Designing a minibinder against a UspA family universal stress protein

The surface the binder covers is built around a largely hydrophobic beta strand, with a long loop leading away from it and helices on either side. It belongs to a nucleotide-binding universal stress protein of the UspA family, from Burkholderiaceae.

Target sequence: MSEFATANAPCSILVVPASYEGEIPESPQRILFALDGSPTSLDAMRFGLQFASPGTHLRAIYVIDRAVRLTDLFPIRVLEDAFVEEGKAVLANAAEVLADLSNPVETGVVSTEPTSDDVSHTIVREALLWRADLVVVGTHGRRGPARWILGSVAARAARITRTPLLLARP

Starting minibinder, 67 residues: MSIYEKLIKKAKKFMKEKGLKSKEEIKKYLKEQGVSKEKDRYYFKFPPKISLEDVLIFLALIFILSQ

This is the structural model for those sequences.
């Protein structure tokens, strides 16, 4: 976990890789939102929308984590079908939030690869494949002894992102 | 001119307006604005202190520091 995330009052954080060579426009052209079905992740999406302009392309994804499931104890197909339906419901809700915008919008349920993958790497990979210039992920803010605790998916994404990443805490 | 050149021009104008004349003064100013670096990543806090336009100027300042 970066010292930055553990030392601050609740805030949104933009992480920019030093090696990022993409064009840095005055406003993002392609924004990717990673949703997990929580109200917090939807609020993060709403916060990230403030950076969109009328021509900005928007994509919302829901990531199914195949690598850490109870697959050893249960039929994986049954669990996967349930998570796909959950993802569709989350994305339908997101689409309703985005419905009043004139922006191009797309949604997708995406799964981690069966081996050597996780949610954070999947988000980073989707950003590269879709050529996002901003990725938005919700974060968990918690003040223990004066410290902010970042959720594990967000913390790892911040360490590995190749695309500007907004850790939104609206 | 390119967006890159436009941003650097704005950053240099910003430096003149703020009286930032050295790399050390630029580093101190960025730290005071909530910009930090850890390894190969820059972190920008988004409380009331920073807008997206500020981030673009700050990125241009960081590029100047790397030259």
């Amino acid at each position: 976990m970066s010292e930055f995330a553990t030392a601050n009052a609740p805030c949104s954080i933009l992480v920019v890789p030093a090696s990022y060579e993409g064009e840095i426009p005055e406003s993002p052209q392609r924004i990717l939102f990673a949703l997990d079905g929580s109200p917090t992740s939807l609020d993060a999406m709403r916060f990230g929308l403030q950076f969109a302009s009328p021509g900005t392309h928007l994509r919302a994804i829901y990531v199914i984590d195949r690598a850490v499931r109870l697959t050893d104890l249960f039929p994986i197909r049954v669990l996967e079908d349930a998570f796909v339906e959950e993802g569709k419901a989350v994305l339908a809700n997101a689409a309703e939030v985005l419905a009043d915008l004139s922006n191009p919008v797309e949604t997708g349920v995406v799964s981690t690869e069966p081996t050597s993958d996780d949610v954070s790497h999947t988000i980073v990979r989707e950003a590269l494949l879709w050529r996002a210039d901003l990725v938005v992920v919700g974060t968990h803010g918690r003040r223990g002894p004066a410290r902010w605790i970042l959720g594990s998916v967000a913390a790892r994404a911040a360490r590995i992102t190749r695309t500007p990443l907004l850790l939104a805490r609206p | 001119m390119s967006i890159y050149e436009k941003l650097i021009k704005k950053a240099k104008k910003f430096m003149k307006e703020k009286g930032l004349k050295s790399k050390e003064e630029i580093k101190k100013y960025l730290k005071e604005q909530g910009v930090s670096k850890e390894k190969d990543r820059y972190y920008f806090k988004f409380p009331p202190k920073i807008s997206l336009e500020d981030v673009l100027i700050f990125l241009a300042l960081i590029f100047i520091l790397s030259q």

All structures and binding outcomes here are computed predictions, with no laboratory measurement behind them. Residues belong to the binder unless assigned to the target.

At the start, the binder's second strand pairs with the target's strand: Tyr42, Phe44 and Phe46 form backbone hydrogen bonds with target Val16, Leu14 and Ser12, respectively. The third helix lays hydrophobic side chains alongside. Each candidate is made from, and compared with, the best design so far, called the current lead.

1. With p.Phe46Asp/p.Leu56Tyr, the binder is predicted to bind about as tightly, so the starting design remains the current lead. Asp46 loses the ring's contact with target Phe51 but keeps the backbone bond to target Ser12. Tyr56 retains only target Ile24 of leucine's partners, while Pro47 settles against the target strand, which may offset the losses.

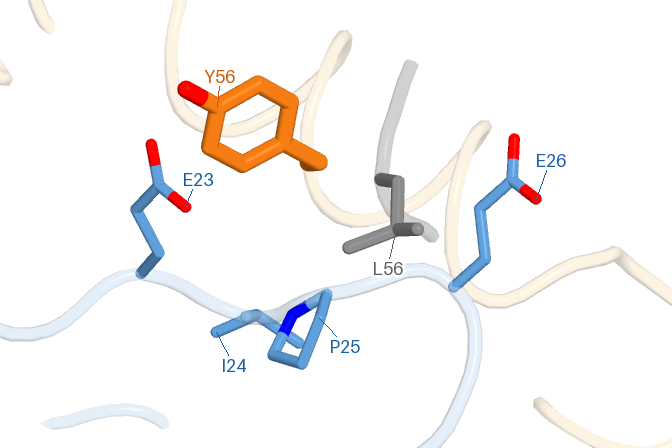
The p.Leu56Tyr site with target Glu23, Ile24, Pro25 and Glu26, showing the old side chain in gray, the new one in orange and target residues in blue. These views use one predicted model apiece and draw its polar contacts as dashes; the text goes by what most predictions agree on, which may be fewer bonds.

2. Under p.Arg41Leu/p.Tyr42Val/p.Phe44Lys, the interface is expected to become much weaker. No reliable pose emerges. In the current lead, Arg41 hydrogen-bonds to the backbone of target Ala158, Arg159 and Thr161, which a leucine side chain cannot do. Phe44 rests on target Leu14 and Val16, a greasy spot for lysine's charge. Either change could hurt, as could replacing Tyr42.

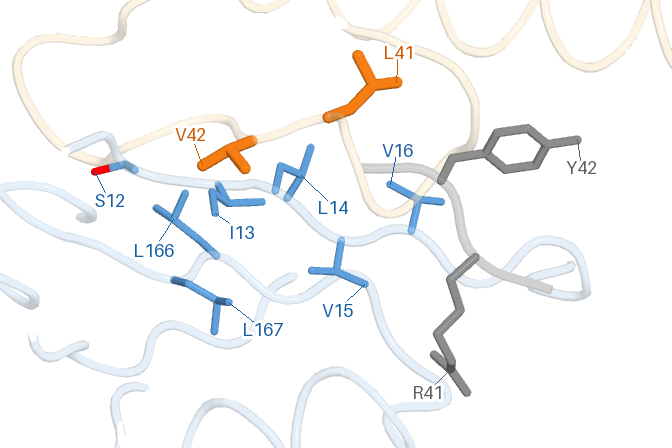
The p.Arg41Leu/p.Tyr42Val sites, laid onto the earlier pose, with target Ser12 through Val16.

3. With p.Phe46Gly, predicted binding weakens. The binder cannot be placed with confidence. Since aspartate is tolerated here in candidate 1, losing the ring may not be the whole cause: flexible glycine probably also loosens the backbone pairing with target Ser12.

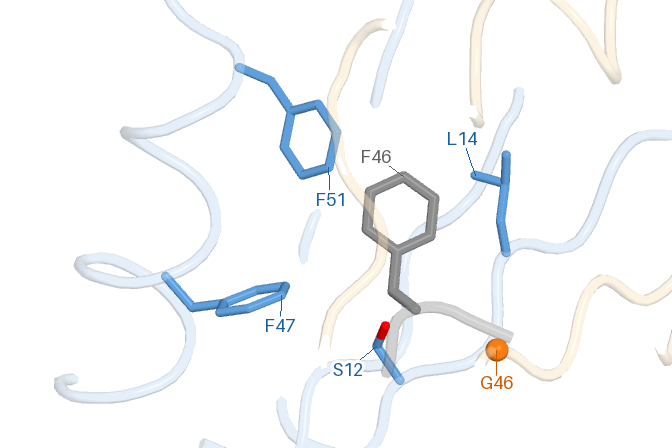
The p.Phe46Gly site with target Ser12, Leu14, Phe47 and Phe51.

4. Judged against the current lead, the p.Glu38Pro candidate's modelled hold on the target is looser. Glu38, in the first strand, lies against target Ser2, whereas the proline's placement is uncertain. Proline restricts the backbone and lacks an amide hydrogen, so it may distort the approach to the pairing strand.

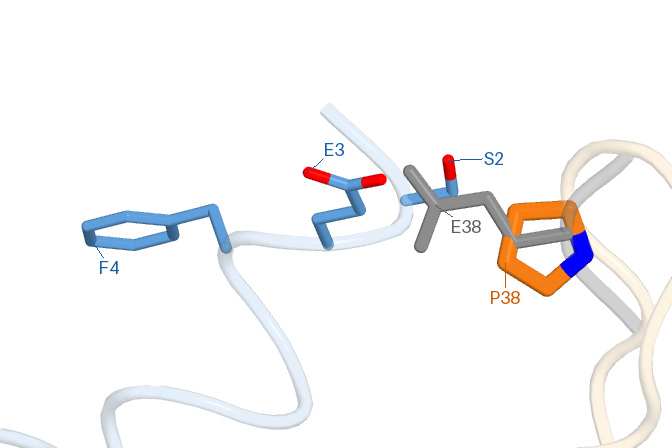
The p.Glu38Pro site with target Ser2, Glu3 and Phe4.

5. Incorporating p.Leu52Ile is predicted to boost affinity greatly, and this candidate becomes the current lead. In the third helix, Leu52 contacts target Phe51, while Ile52 reaches target Gln50 as well. The pose shifts, bringing Tyr4, Leu7 and Phe46 against target Ile24, Glu26 and Leu166, respectively, as Ile3 and Phe44 lose packing. Moving the side chain's branch nearer the backbone seems to reseat the whole binder.

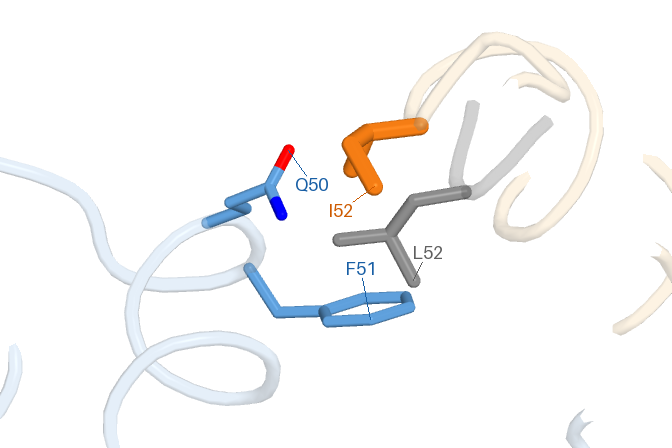
The p.Leu52Ile site with target Gln50 and Phe51, the old binder laid onto the new pose.

6. With p.Asp40Trp/p.Arg41Asp/p.Phe46Lys, the binder is predicted to bind far less tightly. It finds no dependable pose. Aspartate is probably too short to reproduce Arg41's bonds to the target backbone, and lysine puts a charge where Phe46 meets target Phe47 and Leu166. Tryptophan adds bulk where Asp40 pairs with target Ala18. The individual effects cannot be separated.

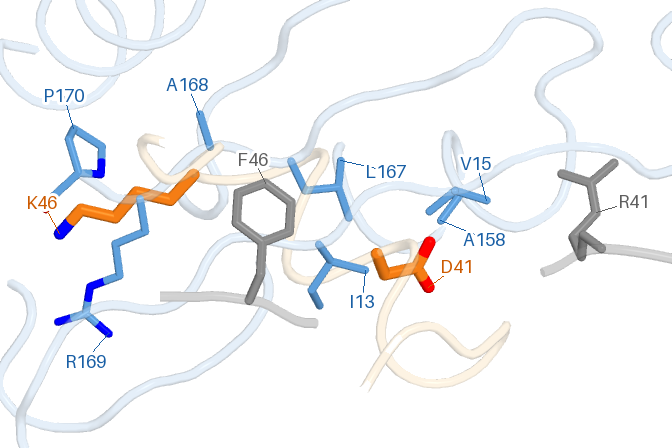
The p.Arg41Asp/p.Phe46Lys sites, laid onto the earlier pose, with target Ile13, Val15, Ala158 and Leu167 through Pro170.

7. Under p.Pro48Ala, the computed interface becomes weaker. Pro48, in the loop after the pairing strand, sits against target Pro170, whereas alanine only grazes target Phe47. Tyr4, Leu7 and Leu56 also lose contacts, suggesting that proline's rigidity helps position the helices.

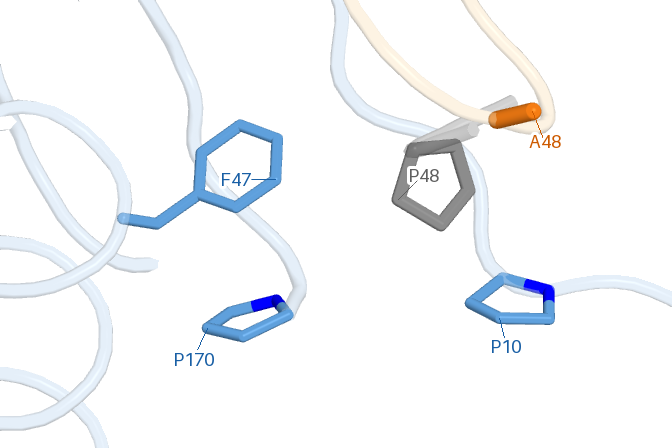
The p.Pro48Ala site with target Pro10, Phe47 and Pro170.

8. With p.Tyr4Phe, predicted binding holds roughly steady, and the current lead stays. This first-helix ring keeps its contact with target Ile24 and gives up target Glu23. The hydroxyl apparently contributes little.

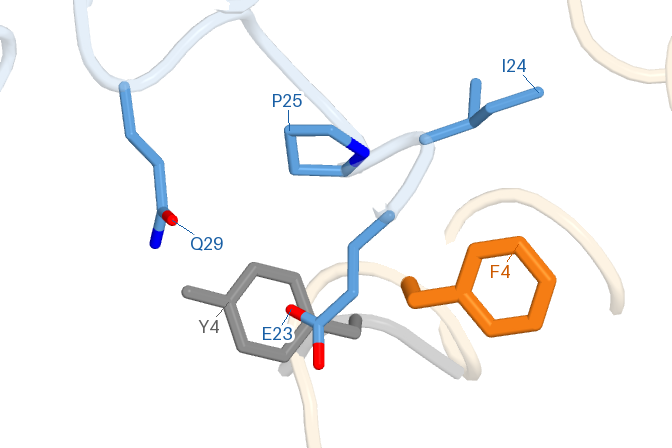
The p.Tyr4Phe site with target Glu23, Ile24, Pro25 and Gln29.

9. Compared with the current lead, the p.Ile3Lys/p.Ile52Leu/p.Val55Ile candidate's predicted hold is much looser. Leu52 exchanges target Gln50 for target Ser27 and Pro28, Ile55 adds target Leu14, and position 3 remains marginal. Phe46, Pro48 and Leu56 lose contacts. Undoing candidate 5 is a plausible cause, though the other mutations may share responsibility.

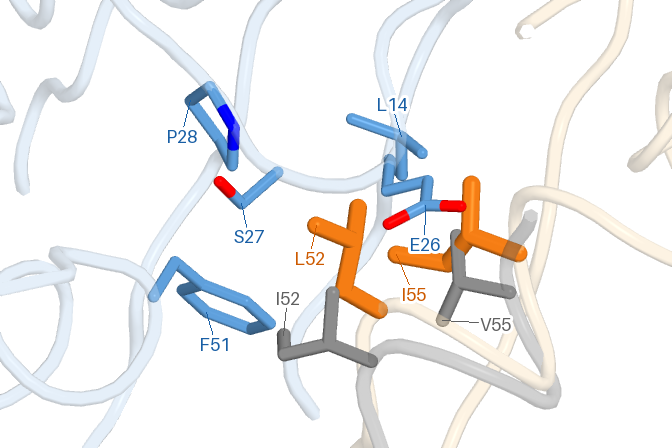
The p.Ile52Leu/p.Val55Ile sites with target Leu14, Ser27, Pro28 and Phe51, the old binder laid onto the new pose.

10. Incorporating p.Gln67Asp is expected to reduce affinity sharply. Neither version of this terminal residue touches the target consistently. Elsewhere, Leu7 leaves target Glu26 and Leu59 leaves target Val16, but the local contacts do not explain so large an effect.

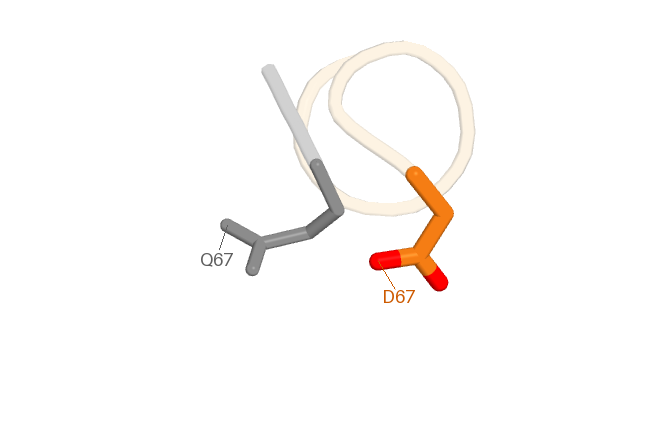
The p.Gln67Asp site, the old binder laid onto the new pose, with no target residue near enough to draw.

11. With p.Lys6Tyr/p.Phe44Gln, the modelled binder appears to bind much less tightly. Its pose is unresolved. In the current lead, Lys6 merely brushes target Glu26, while Phe44 pairs with target Leu14 through its backbone. Glutamine could make that bond too, so the ring may matter for supporting the binder's own structure, although neither mutation is tested alone.

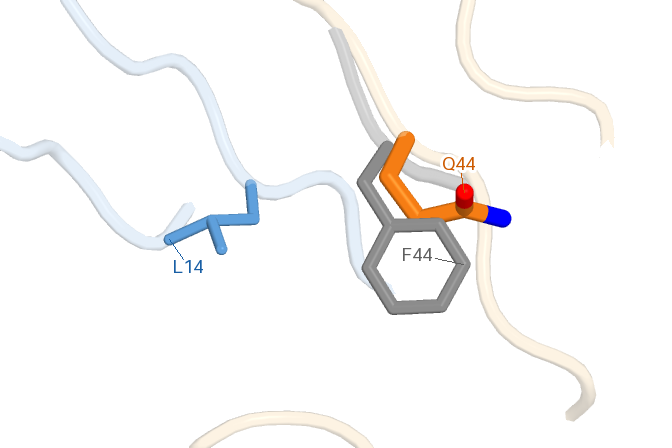
The p.Phe44Gln site with target Leu14.

12. Under p.Lys10Tyr, the interface is predicted to become far weaker. Lys10, in the first helix, forms a salt bridge with target Glu26. Uncharged tyrosine cannot replace that attraction, which may be why no convincing pose is found.

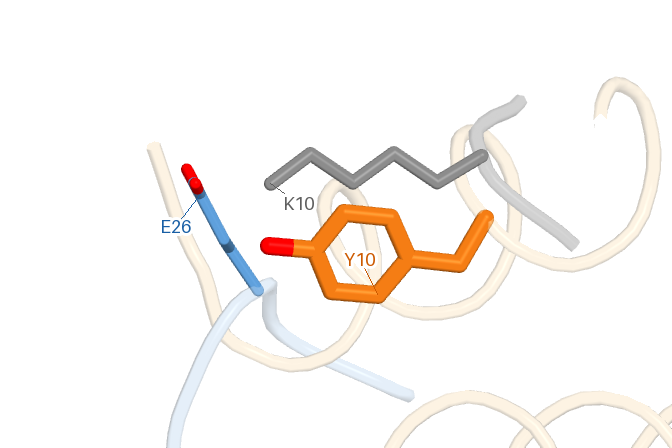
The p.Lys10Tyr site, laid onto the earlier pose, with target Glu26.

13. With p.Tyr4Phe/p.Phe63Leu, predicted binding improves, and both mutations enter the current lead. Phe4 moves to target Ser27, while Leu63 keeps the old ring's partners, target Tyr20 and Ile24. Nearby, Leu59 gains target Pro164, Gln67 gains target Ile24, and Ser66 bonds to the backbone of target Pro17. Since p.Tyr4Phe alone is neutral, the smaller Leu63 probably helps the third helix settle, perhaps in concert with Phe4.

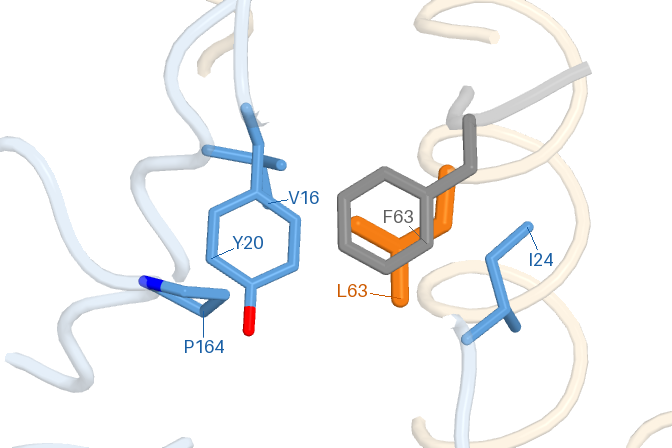
The p.Phe63Leu site with target Val16, Tyr20, Ile24 and Pro164.

14. Set against the current lead, the p.Leu7Gln/p.Lys45Ser/p.Val55Ile candidate's computed hold is far looser. Gln7 still touches target Glu26 but loses the backbone bond to it. Lys45 lies along target Cys11 and Ile13, whereas short serine hardly reaches the surface. Ile55 gives up valine's contact with target Phe51. Any of these losses could contribute.

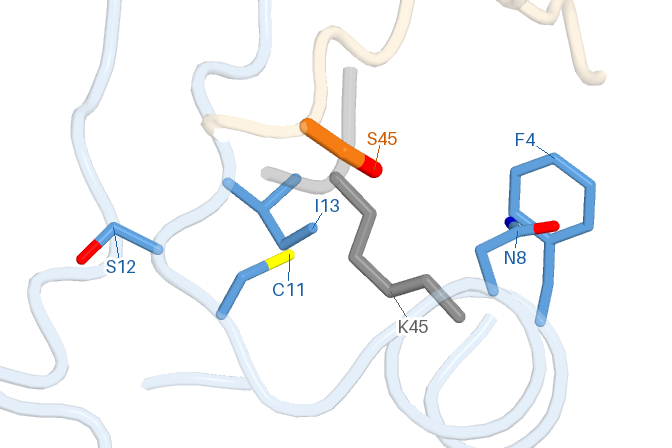
The p.Lys45Ser site with target Phe4, Asn8, Cys11, Ser12 and Ile13.

15. Incorporating p.Ile3Ala/p.Leu59Phe is expected to leave affinity about the same, so the current lead stands. Ala3 only skims target Ser53. The larger Phe59 keeps target Leu14 and Pro164 and adds target Val16. That gain may be cancelled as Leu56 leaves target Pro28 and Ser66 loses its bond to target Pro17.

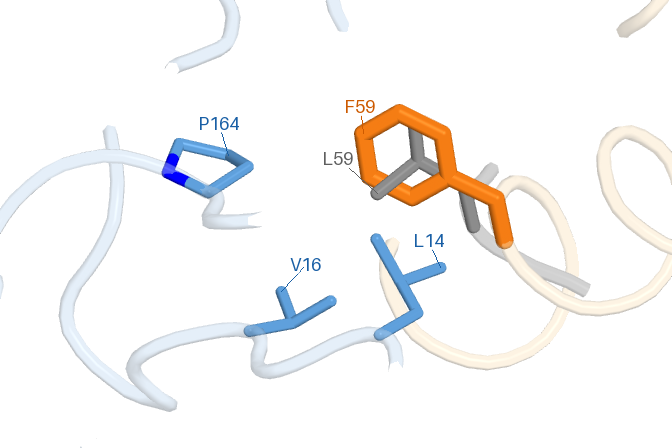
The p.Leu59Phe site with target Leu14, Val16 and Pro164.

16. With p.Lys45Tyr/p.Leu63Ser/p.Gln67Tyr, the binder is predicted to bind much less tightly. Tyr45 preserves lysine's contacts and adds target Met1. However, small, polar Ser63 loses target Tyr20, Tyr67 loses target Ile24, and Leu59 and Ser66 also shed contacts. The pattern suggests that the end of the third helix loosens.

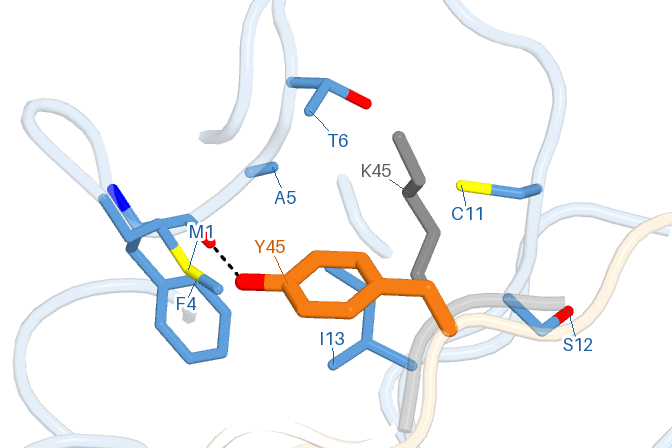
The p.Lys45Tyr site with target residues including Met1, Cys11 and Ile13.

17. Under p.Tyr43Ile/p.Lys45Ser/p.Leu63Phe, the modelled interface becomes much weaker. Ile43 loses tyrosine's packing against target Val15, and both it and Ser45 make only glancing contact. Phe63 touches target Ile24 but not target Tyr20, and Ser66 loses its bonds to the target backbone. Strand and helix both seem to suffer, with no single mutation isolated.

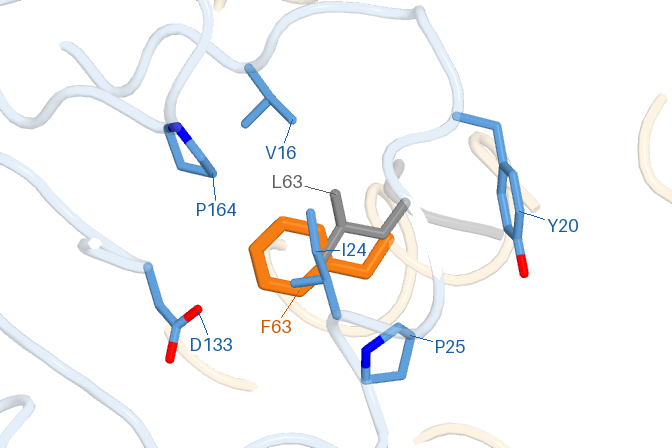
The p.Leu63Phe site with target residues including Val16, Tyr20, Ile24 and Pro164.

18. With p.Lys6Glu, computed binding holds about steady, and the current lead is kept. Lys6 scarcely reaches target Glu26, and glutamate makes no lasting contact. This first-helix position is probably too peripheral for charge reversal to matter.

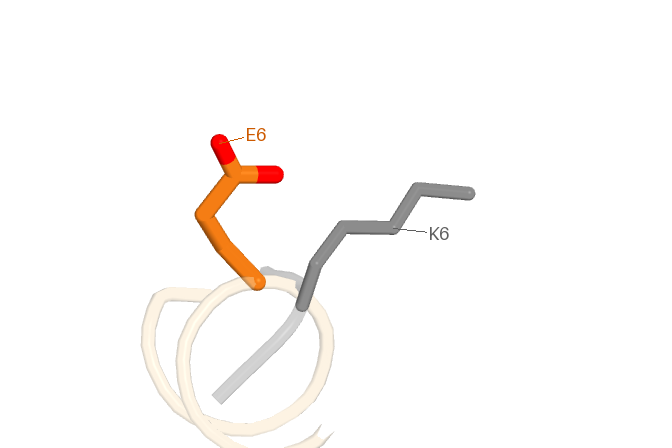
The p.Lys6Glu site, with no target residue near enough to draw.

19. Judged against the current lead, the p.Ile3Ala/p.Leu59Phe/p.Ser66Ile candidate's predicted hold is firmer, and all three mutations are kept. Ala3 is marginal, and Phe59 again spans target Leu14, Val16 and Pro164. Ile66 gives up serine's hydrogen bonds but still rests on target Ala18, while Arg41 gains target Pro17. Only p.Ser66Ile distinguishes this from candidate 15, so it makes the difference in this background, perhaps by covering target Ala18 with a larger nonpolar surface.

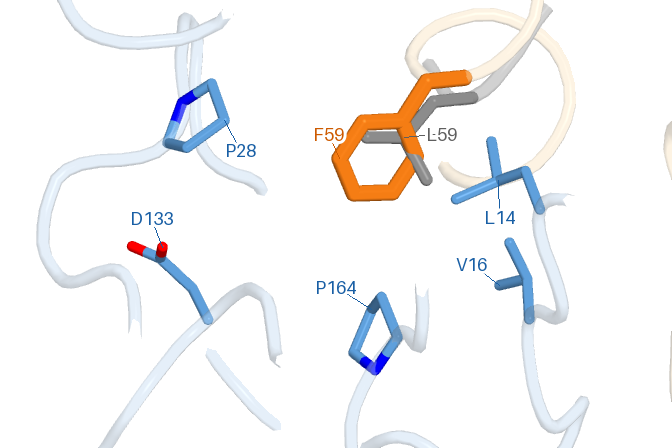
The p.Leu59Phe site with target Leu14, Val16, Pro28, Asp133 and Pro164.

The best design overall is candidate 19, carrying p.Ile3Ala/p.Tyr4Phe/p.Leu52Ile/p.Leu59Phe/p.Phe63Leu/p.Ser66Ile. It is predicted to bind far better than the starting design, and its interface is modelled with confidence.

Final sequence: MSAFEKLIKKAKKFMKEKGLKSKEEIKKYLKEQGVSKEKDRYYFKFPPKISIEDVLIFFALILILIQ

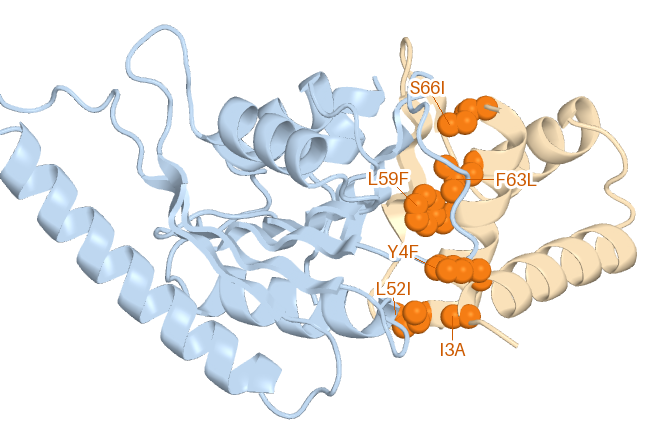
The whole final complex, with the target in pale blue, the binder in pale orange and side chains that differ from the start as orange spheres.

The predictions favor a binder whose backbone, from Asp40 to Phe46, pairs with target Ser12 through Ala18. Along this stretch they favor Arg41 for hydrogen bonds to the backbone around target Thr161, and long or aromatic side chains at 43 and 45 to cover target Cys11, Ile13 and Val15. These side-chain preferences, like that for Phe44, are inferred from combined mutations.

On the third helix, the predictions favor hydrophobic side chains of particular shapes: isoleucine at 52 against target Gln50 and Phe51, leucine at 63 against target Tyr20 and Ile24, and isoleucine at 66 on target Ala18. Valine is retained at 55, and position 59 accepts leucine or phenylalanine. The first helix rests against target Glu26, with some latitude at positions 3, 4 and 6.

The predictions disfavor glycine at 46, proline at 38, alanine in place of Pro48, tyrosine in place of Lys10 and aspartate at 67. Overall, they favor preserving the paired strand and refining the fit of the helix beside it.